User: The target is a DUF5063 domain-containing protein from Bacteroidota.

Target sequence: MENPQNDPVYSRQVLELLTVANEYCMFAEKADEYSKNDIVNYFRHILPLLYIKGSVLKPIAVEFPDDAERFLTEESWELIFNTLRNKLYPDDSFWTFQEIGASNTDVVKASLAECLADIYQDLKDFVMLYQKNRHSSRENAVAEISRLFRDHYGEIITKALPALHQLELRRID

Starting minibinder: DDFKDFIDFLAGNEEPTDEEVDELLKLYKASNKSSSPSSSSSGFFRIFNLMTSGDSDKFIDYLQKLIIRADKKQ

Folding the sequences together gives this model.
């Protein structure tokens, strides 16, 4: 008989992240409808917002870890990736460091479309698991997206943002 | 439409929506009045304006109530 408004799976932070994640996924799924410049502008704007909302989310304990689930198929990921890569041509590749912020790291070539599709994968799984309308599924969704911010998509944002920034600079020059 | 589909999935694809779902849709659509120079940015500015406006508390309260109600019906 707990007050559900105090349950962390329904917190303001979770619901704001969910809303941003859903918007990101809807745009990515319709990216074919937009120009390259529109795509660069959209992600340049939404990635900082996504980072803020991910960064303020606190991890939670999970009572039923067996209710964790992945949803995005390799085919669905490849569809998003290929669409974005084609739209970003010829500016999909950029140079970055294998480990951002490390004192000793290799310079590597990365794909902006891959970065954006990898973020999409994390967010889509979050939205789909949260939408299963079971408390245990919502707990697992929140716990996993909190971990993924630390271990995956949070860092990917930090690699993608400089590339997007430079593309915008080249457009206005 | 896409936001309505999102809300319907959170509600468990339940029967016709109540007053709270109507208010959610109004708040979401009202935030779409952005001065953005492109249509692709309308989704970003919609979310940004919604989260930074005086209506953000109301939007989150309605969304929270919808989700909790959906869980209780399960």
């Amino acid at each position: 008989m707990e007050n559900p408004q105090n349950d962390p799976v329904y917190s303001r932070q979770v619901l704001e992240l969910l809303t941003v994640a859903n918007e990101y996924c809807m745009f990515a799924e319709k990216a074919d409808e937009y120009s390259k410049n529109d795509i660069v502008n959209y992600f340049r704007h939404i990635l900082p917002l996504l980072y803020i909302k991910g960064s303020v989310l606190k991890p939670i304990a999970v009572e039923f870890p067996d209710d964790a689930e992945r949803f995005l198929t390799e085919e669905s990921w490849e569809l998003i990736f290929n669409t974005l890569r084609n739209k970003l041509y010829p500016d999909d590749s950029f140079w970055t460091f294998q480990e951002i912020g490390a004192s000793n790291t290799d310079v590597v070539k990365a794909s902006l479309a891959e970065c954006l599709a990898d973020i999409y994968q994390d967010l889509k799984d979050f939205v789909m698991l949260y939408q299963k309308n079971r408390h245990s599924s919502r707990e697992n969704a929140v716990a996993e997206i909190s971990r993924l911010f630390r271990d995956h998509y949070g860092e990917i944002i930090t690699k993608a943002l400089p590339a997007l920034h430079q593309l915008e600079l080249r457009r206005i020059d | 439409d896409d936001f309505k589909d999102f809300i319907d999935f959170l509600a468990g694809n339940e029967e016709p929506t109540d007053e709270e779902v109507d208010e959610l849709l109004k708040l979401y659509k009202a935030s779409n009045k952005s001065s953005s120079p492109s249509s692709s940015s309308s989704g970003f500015f919609r979310i940004f304006n919604l989260m930074t406006s005086g209506d953000s508390d109301k939007f989150i309260d309605y969304l929270q109530k919808l989700i909790i109600r959906a869980d209780k019906k399960q």

Model: All structures and outcomes here come from computation, and none has been measured.

User: What does the binder change I60V do?

Model: It is predicted to leave binding about the same, so the starting sequence remains the working design. In binder helix 4, I60 rests against the target's R12, L15 and E16. The shorter valine reaches only R12, a loss the interface apparently tolerates.

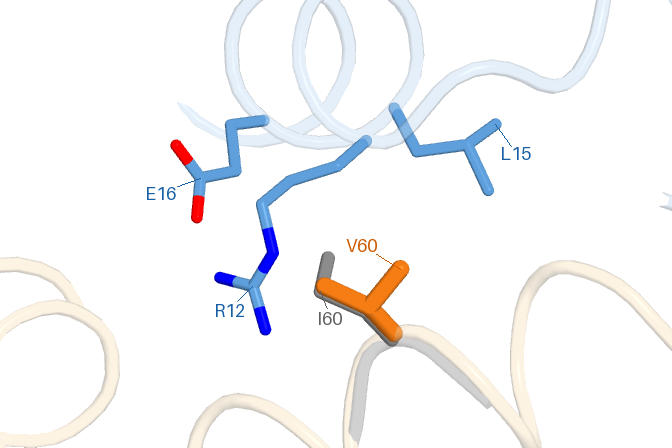
I60V beside the target's R12, L15 and E16, with the old side chain in gray, the new one in orange and target residues in blue. Each close-up shows one of several predicted models, with close polar atoms joined by dashes; the discussion ignores those that don't recur across predictions.

User: What about K65N, in the same helix?

Model: Predicted binding holds level, and the change is not kept. K65 has no lasting contact with the target, while asparagine forms a hydrogen bond to the target's Q5. Such a bond may gain little over the bonds both groups can make with water.

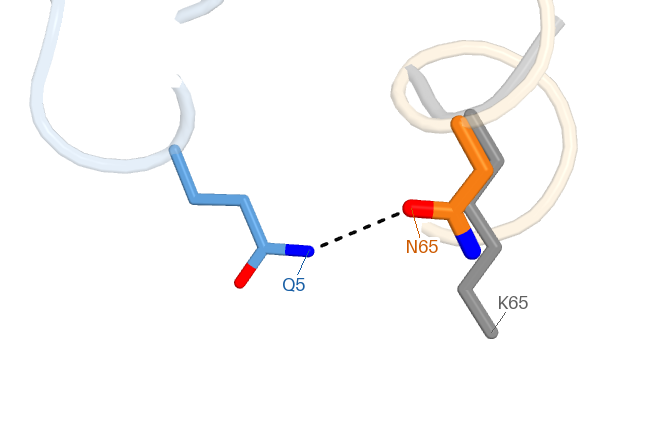
K65N with the target's Q5.

User: And A11S, in helix 1?

Model: This is also predicted to be neutral, so A11 stays. The alanine only grazes the target's N133, and serine makes no consistent contact, which suggests little is at stake here.

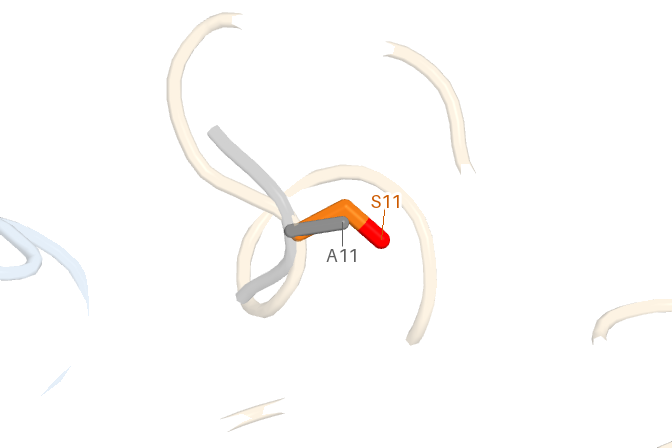
A11S, with no target residue near enough to draw.

User: How do S40K and I47Q fare together?

Model: The pair is predicted to diminish binding sharply and is dropped. S40, in a binder loop, lies against the target's F27, Y34 and D38 and hydrogen bonds to the D38 backbone. Lysine merely brushes the target's E33 and Y34. In helix 3, I47 covers the target's T19, V20 and E23, whereas the polar glutamine misses V20. The binder's F44 also loses the target's H45, I46 and L49. That disrupted nonpolar packing is a plausible cause, though either change could be responsible.

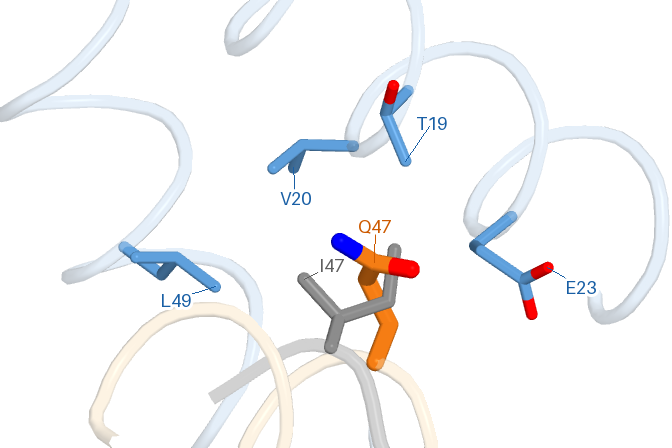
I47Q among the target's T19, V20, E23 and L49.

User: What happens with D57E and I68V?

Model: Together they are predicted to diminish binding, so neither is adopted. Both are in helix 4. D57 forms a salt bridge with the target's R12, but the longer glutamate hardly meets it, despite having the same charge. I68 sits against the target's P4, Q5 and Y10, and valine gives up Q5. Either loss could matter.

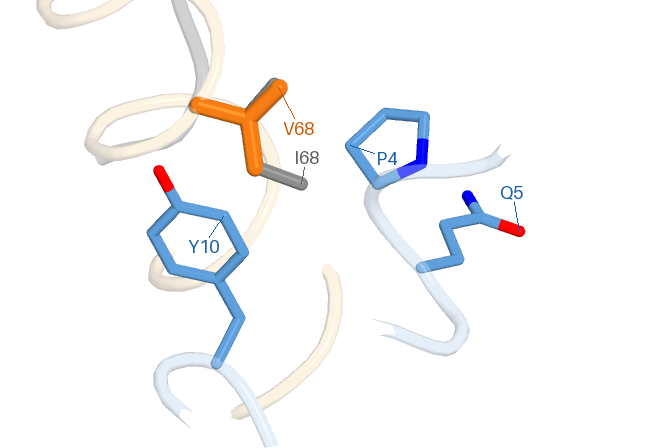
I68V with the target's P4, Q5 and Y10.

User: Suppose I68V is paired with K72Y instead?

Model: This combination is predicted to diminish binding too, and the working design stands. Valine again loses the target's Q5, as does the binder's Q64. Near the end of helix 4, tyrosine settles against the target's P4, which K72 only skims. Since both pairs contain I68V, suspicion falls on the smaller side chain, but it is never tested alone.

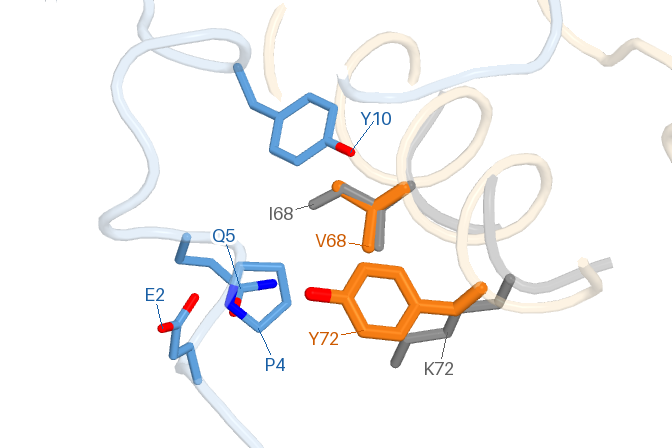
I68V and K72Y near the target's E2, P4, Q5 and Y10.

User: What is the effect of Y28R?

Model: It is predicted to diminish binding, so Y28 is retained. From helix 2, the tyrosine hydrogen bonds to the target's E23. Arginine could in principle pair with that acid, yet it finds no stable partner on the target. The rigid ring probably positions its hydroxyl in a way a flexible chain cannot copy.

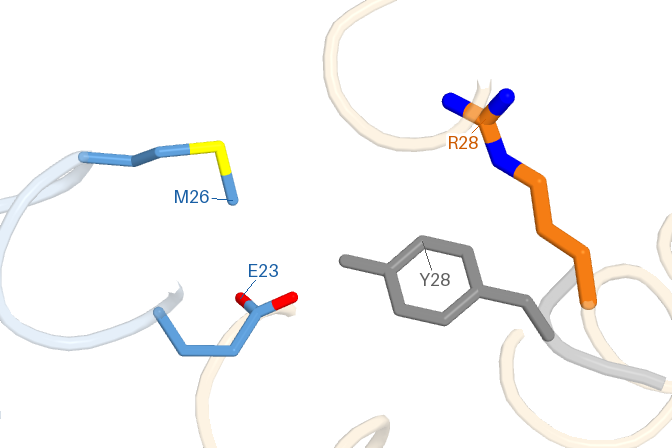
Y28R with the target's E23 and M26.

User: How about the binder's D2E?

Model: No real shift in binding is predicted, and D2 stays. At the start of helix 1, aspartate touches the target's M26 and forms a salt bridge with its K30. Glutamate preserves both and also leans on K30, so either length of acid seems to fit.

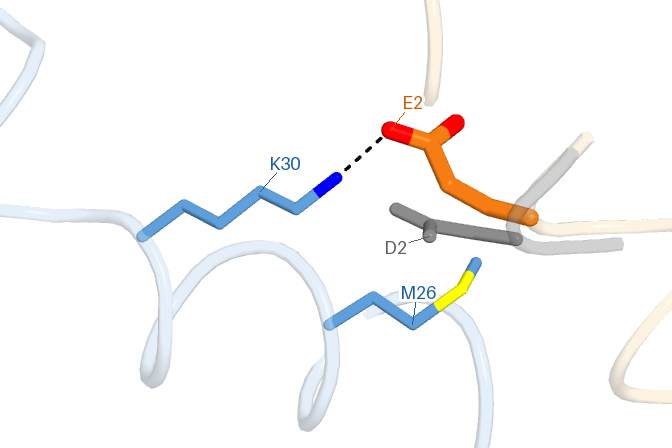
D2E with the target's M26 and K30.

User: Back at position 60, what does I60A do?

Model: Alanine is predicted to diminish binding and is discarded. Like valine, it keeps the target's R12 and loses L15 and E16, so the contact partners alone do not explain the difference. Perhaps valine still fills enough space, while alanine leaves a gap.

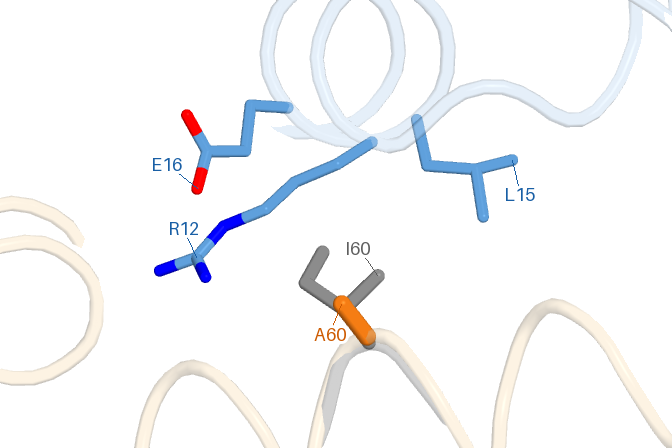
I60A with the target's R12, L15 and E16.

User: What comes of L10R in the binder?

Model: It is predicted to diminish binding greatly, so leucine remains. In helix 1, L10 nestles against the target's L18, Y130 and Q131. Arginine leaves all of them and just grazes N133, while the binder's F9 loses its packing against the target's Q131. A charged group is likely a poor match for this largely nonpolar patch.

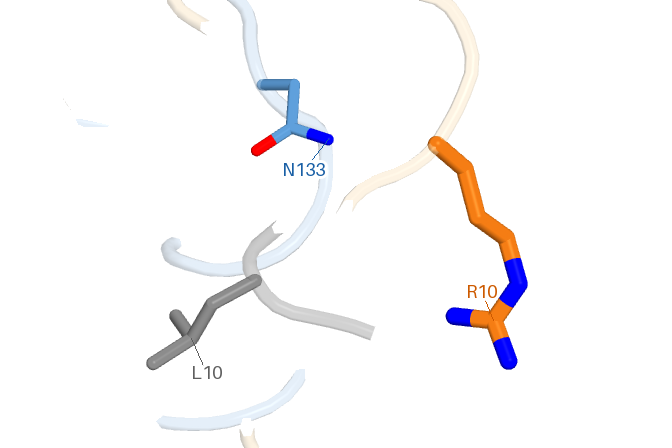
L10R near the target's N133, with the old binder laid onto the new pose.

User: And F9L with F59M?

Model: These are jointly predicted to diminish binding and are set aside. In helix 1, leucine keeps F9's contact with the target's Q131 and its backbone hydrogen bond to N133. In helix 4, F59 lies on the target's T19, which methionine scarcely reaches. The binder's I47 and M51 also lose the target's V20. Looser packing there may be the cost, though the two changes cannot be separated.

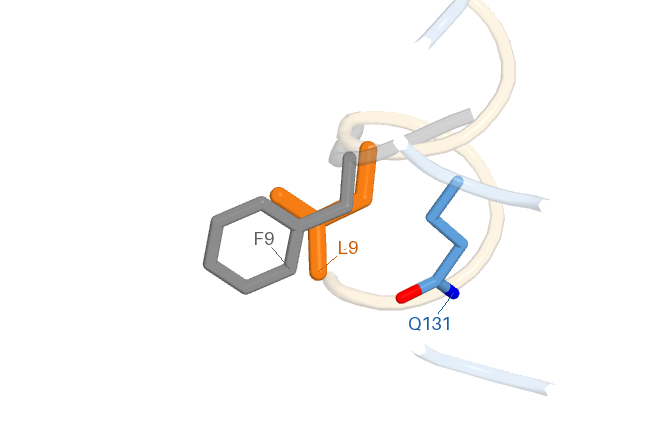
F9L with the target's Q131.

User: What does F9S do alone?

Model: It is predicted to boost binding, and it enters the working design. Serine keeps the same contact with the target's Q131 and backbone bond to N133, so the ring appears dispensable. Elsewhere, the binder's M51 loses the target's V20, and its Q64 stops packing against the target's Q5. These contacts do not account for the gain.

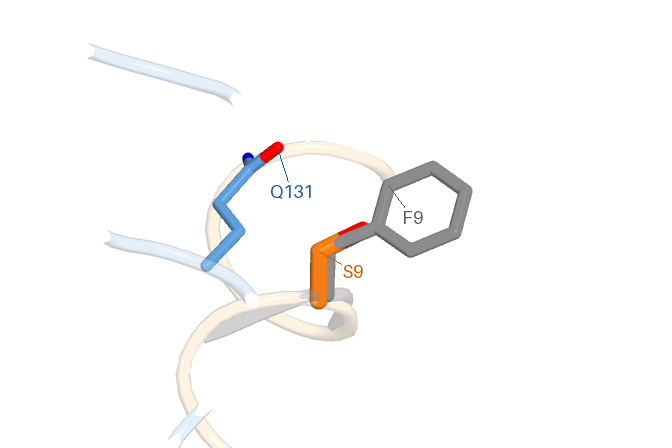
F9S with the target's Q131.

User: With S9 in place, how does R46G fare?

Model: Binding is predicted to stay much as it is, so the change is left out. R46, in helix 3, has only a glancing contact with the target's E23, and glycine has none. The binder's F44 trades the target's H45 and I46 for F27 and Y34, and the binder's F45 picks up H45, so gains and losses may cancel.

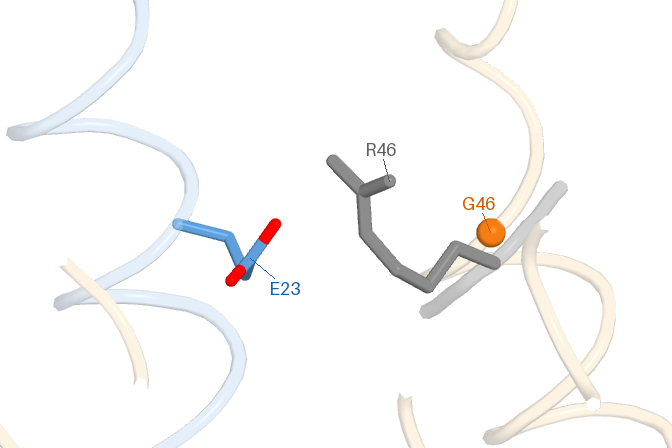
R46G near the target's E23.

User: What about I67E?

Model: This change is predicted to diminish binding severely and is rejected. I67, in helix 4, fits against the target's Y10, Y130 and R138. Glutamate retains those neighbors and adds a salt bridge and a backbone hydrogen bond with R138, so the contacts alone would suggest a gain. Stripping water from a charge beside the tyrosine rings may cost more than the new bonds repay.

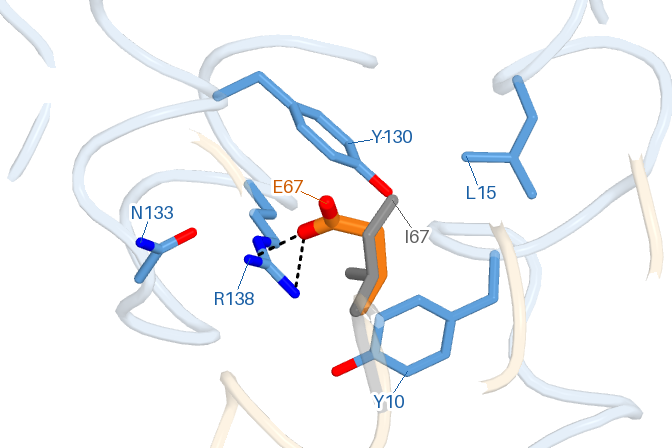
I67E among the target's Y10, L15, Y130, N133 and R138.

User: How does the step combining D57R and I68E turn out?

Model: It is predicted to diminish binding by a wide margin, so neither change carries forward. Arginine replaces the salt bridge to the target's R12 with a nearby like charge. Glutamate at 68 loses the target's Q5 and puts a charge against its P4 and Y10 rings. Both look unfavorable, but their shares are unknown.

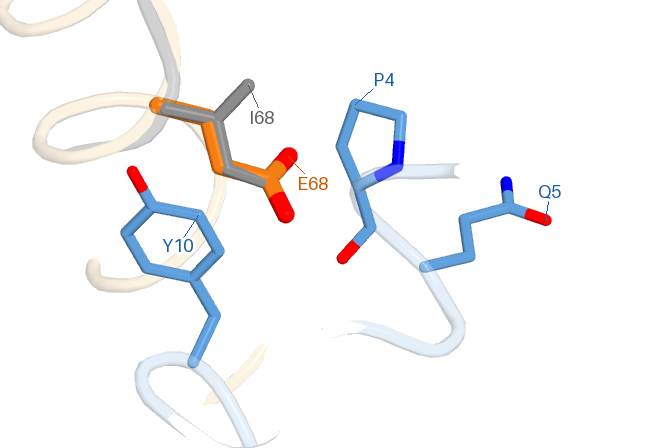
I68E with the target's P4, Q5 and Y10.

User: And D57F by itself?

Model: Phenylalanine is predicted to diminish binding, and D57 is kept. The ring lies against the target's R12 but cannot form a salt bridge. This isolated change suggests that the charge pair matters, consistent with the steps containing glutamate or arginine here.

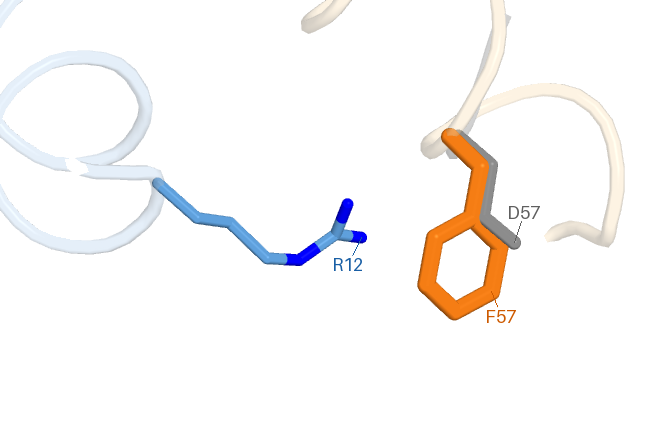
D57F with the target's R12.

User: What do E14F and L63Y do together?

Model: They are predicted to boost binding, and both join the working design. E14, in the loop after helix 1, has no regular target contact, whereas phenylalanine lies against the target's Y130, Q131 and R138. In helix 4, L63 only brushes the target's L15 and T19 by this stage, while tyrosine packs against L15 and L18.

Helix 1 also rearranges. The binder's F6 leaves the target's L18 and gains E23 and M26, its S9 hydrogen bonds to the target's N22, and its D2 loses the target's M26 and K30. The added rings plausibly cover more nonpolar surface, but neither can be credited alone.

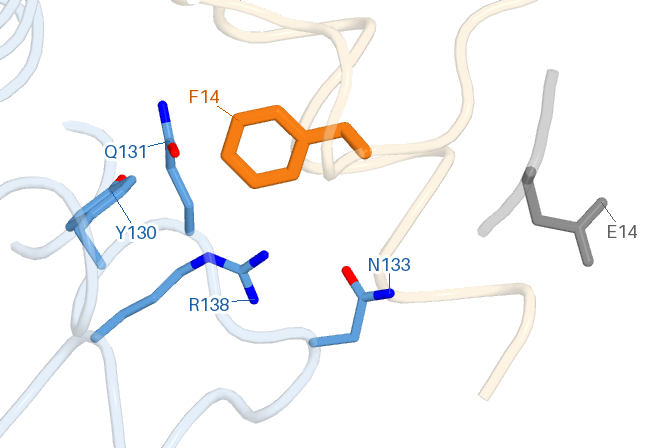
E14F with the target's Y130, Q131, N133 and R138, with the old binder laid onto the new pose.

User: Which design comes out best overall?

Model: The one carrying F9S, E14F and L63Y, which has a confidently modelled interface and is predicted to bind far better than the start.

Its sequence: DDFKDFIDSLAGNFEPTDEEVDELLKLYKASNKSSSPSSSSSGFFRIFNLMTSGDSDKFIDYYQKLIIRADKKQ

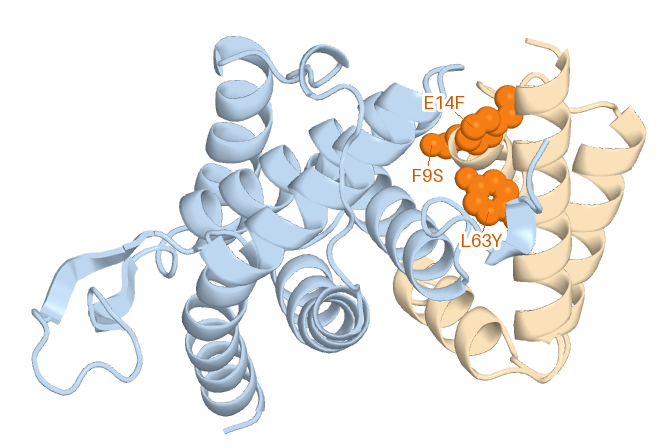
The final complex, with the target in pale blue, the binder in pale orange and side chains that differ from the start as orange spheres.

User: What does this target want from a binder?

Model: The predictions favor broad nonpolar packing supported by well-placed polar partners. Helix 4 carries much of it: isoleucine or valine at 60 by the target's R12, I67 against the target's Y10 and Y130, and probably I68 against its P4 and Y10. Aromatic residues at binder positions 14 and 63 are favored as a pair, covering the target's Y130 and its L15 and L18, respectively.

Helix 1 does best with leucine at 10 and a small serine at 9. In helix 3, F44 lies on the target's Y42, H45, I46 and L49 and looks worth preserving, along with I47 and M51, though none is changed alone. Among polar partners, the predictions favor the binder's D57 opposite the target's R12, and Y28 over arginine.

They disfavor arginine at binder position 10, glutamate at 67, shrinking 60 to alanine and giving up the salt bridge at 57. Even an added salt bridge is predicted to be a poor trade when it puts a charge where a nonpolar side chain already fits.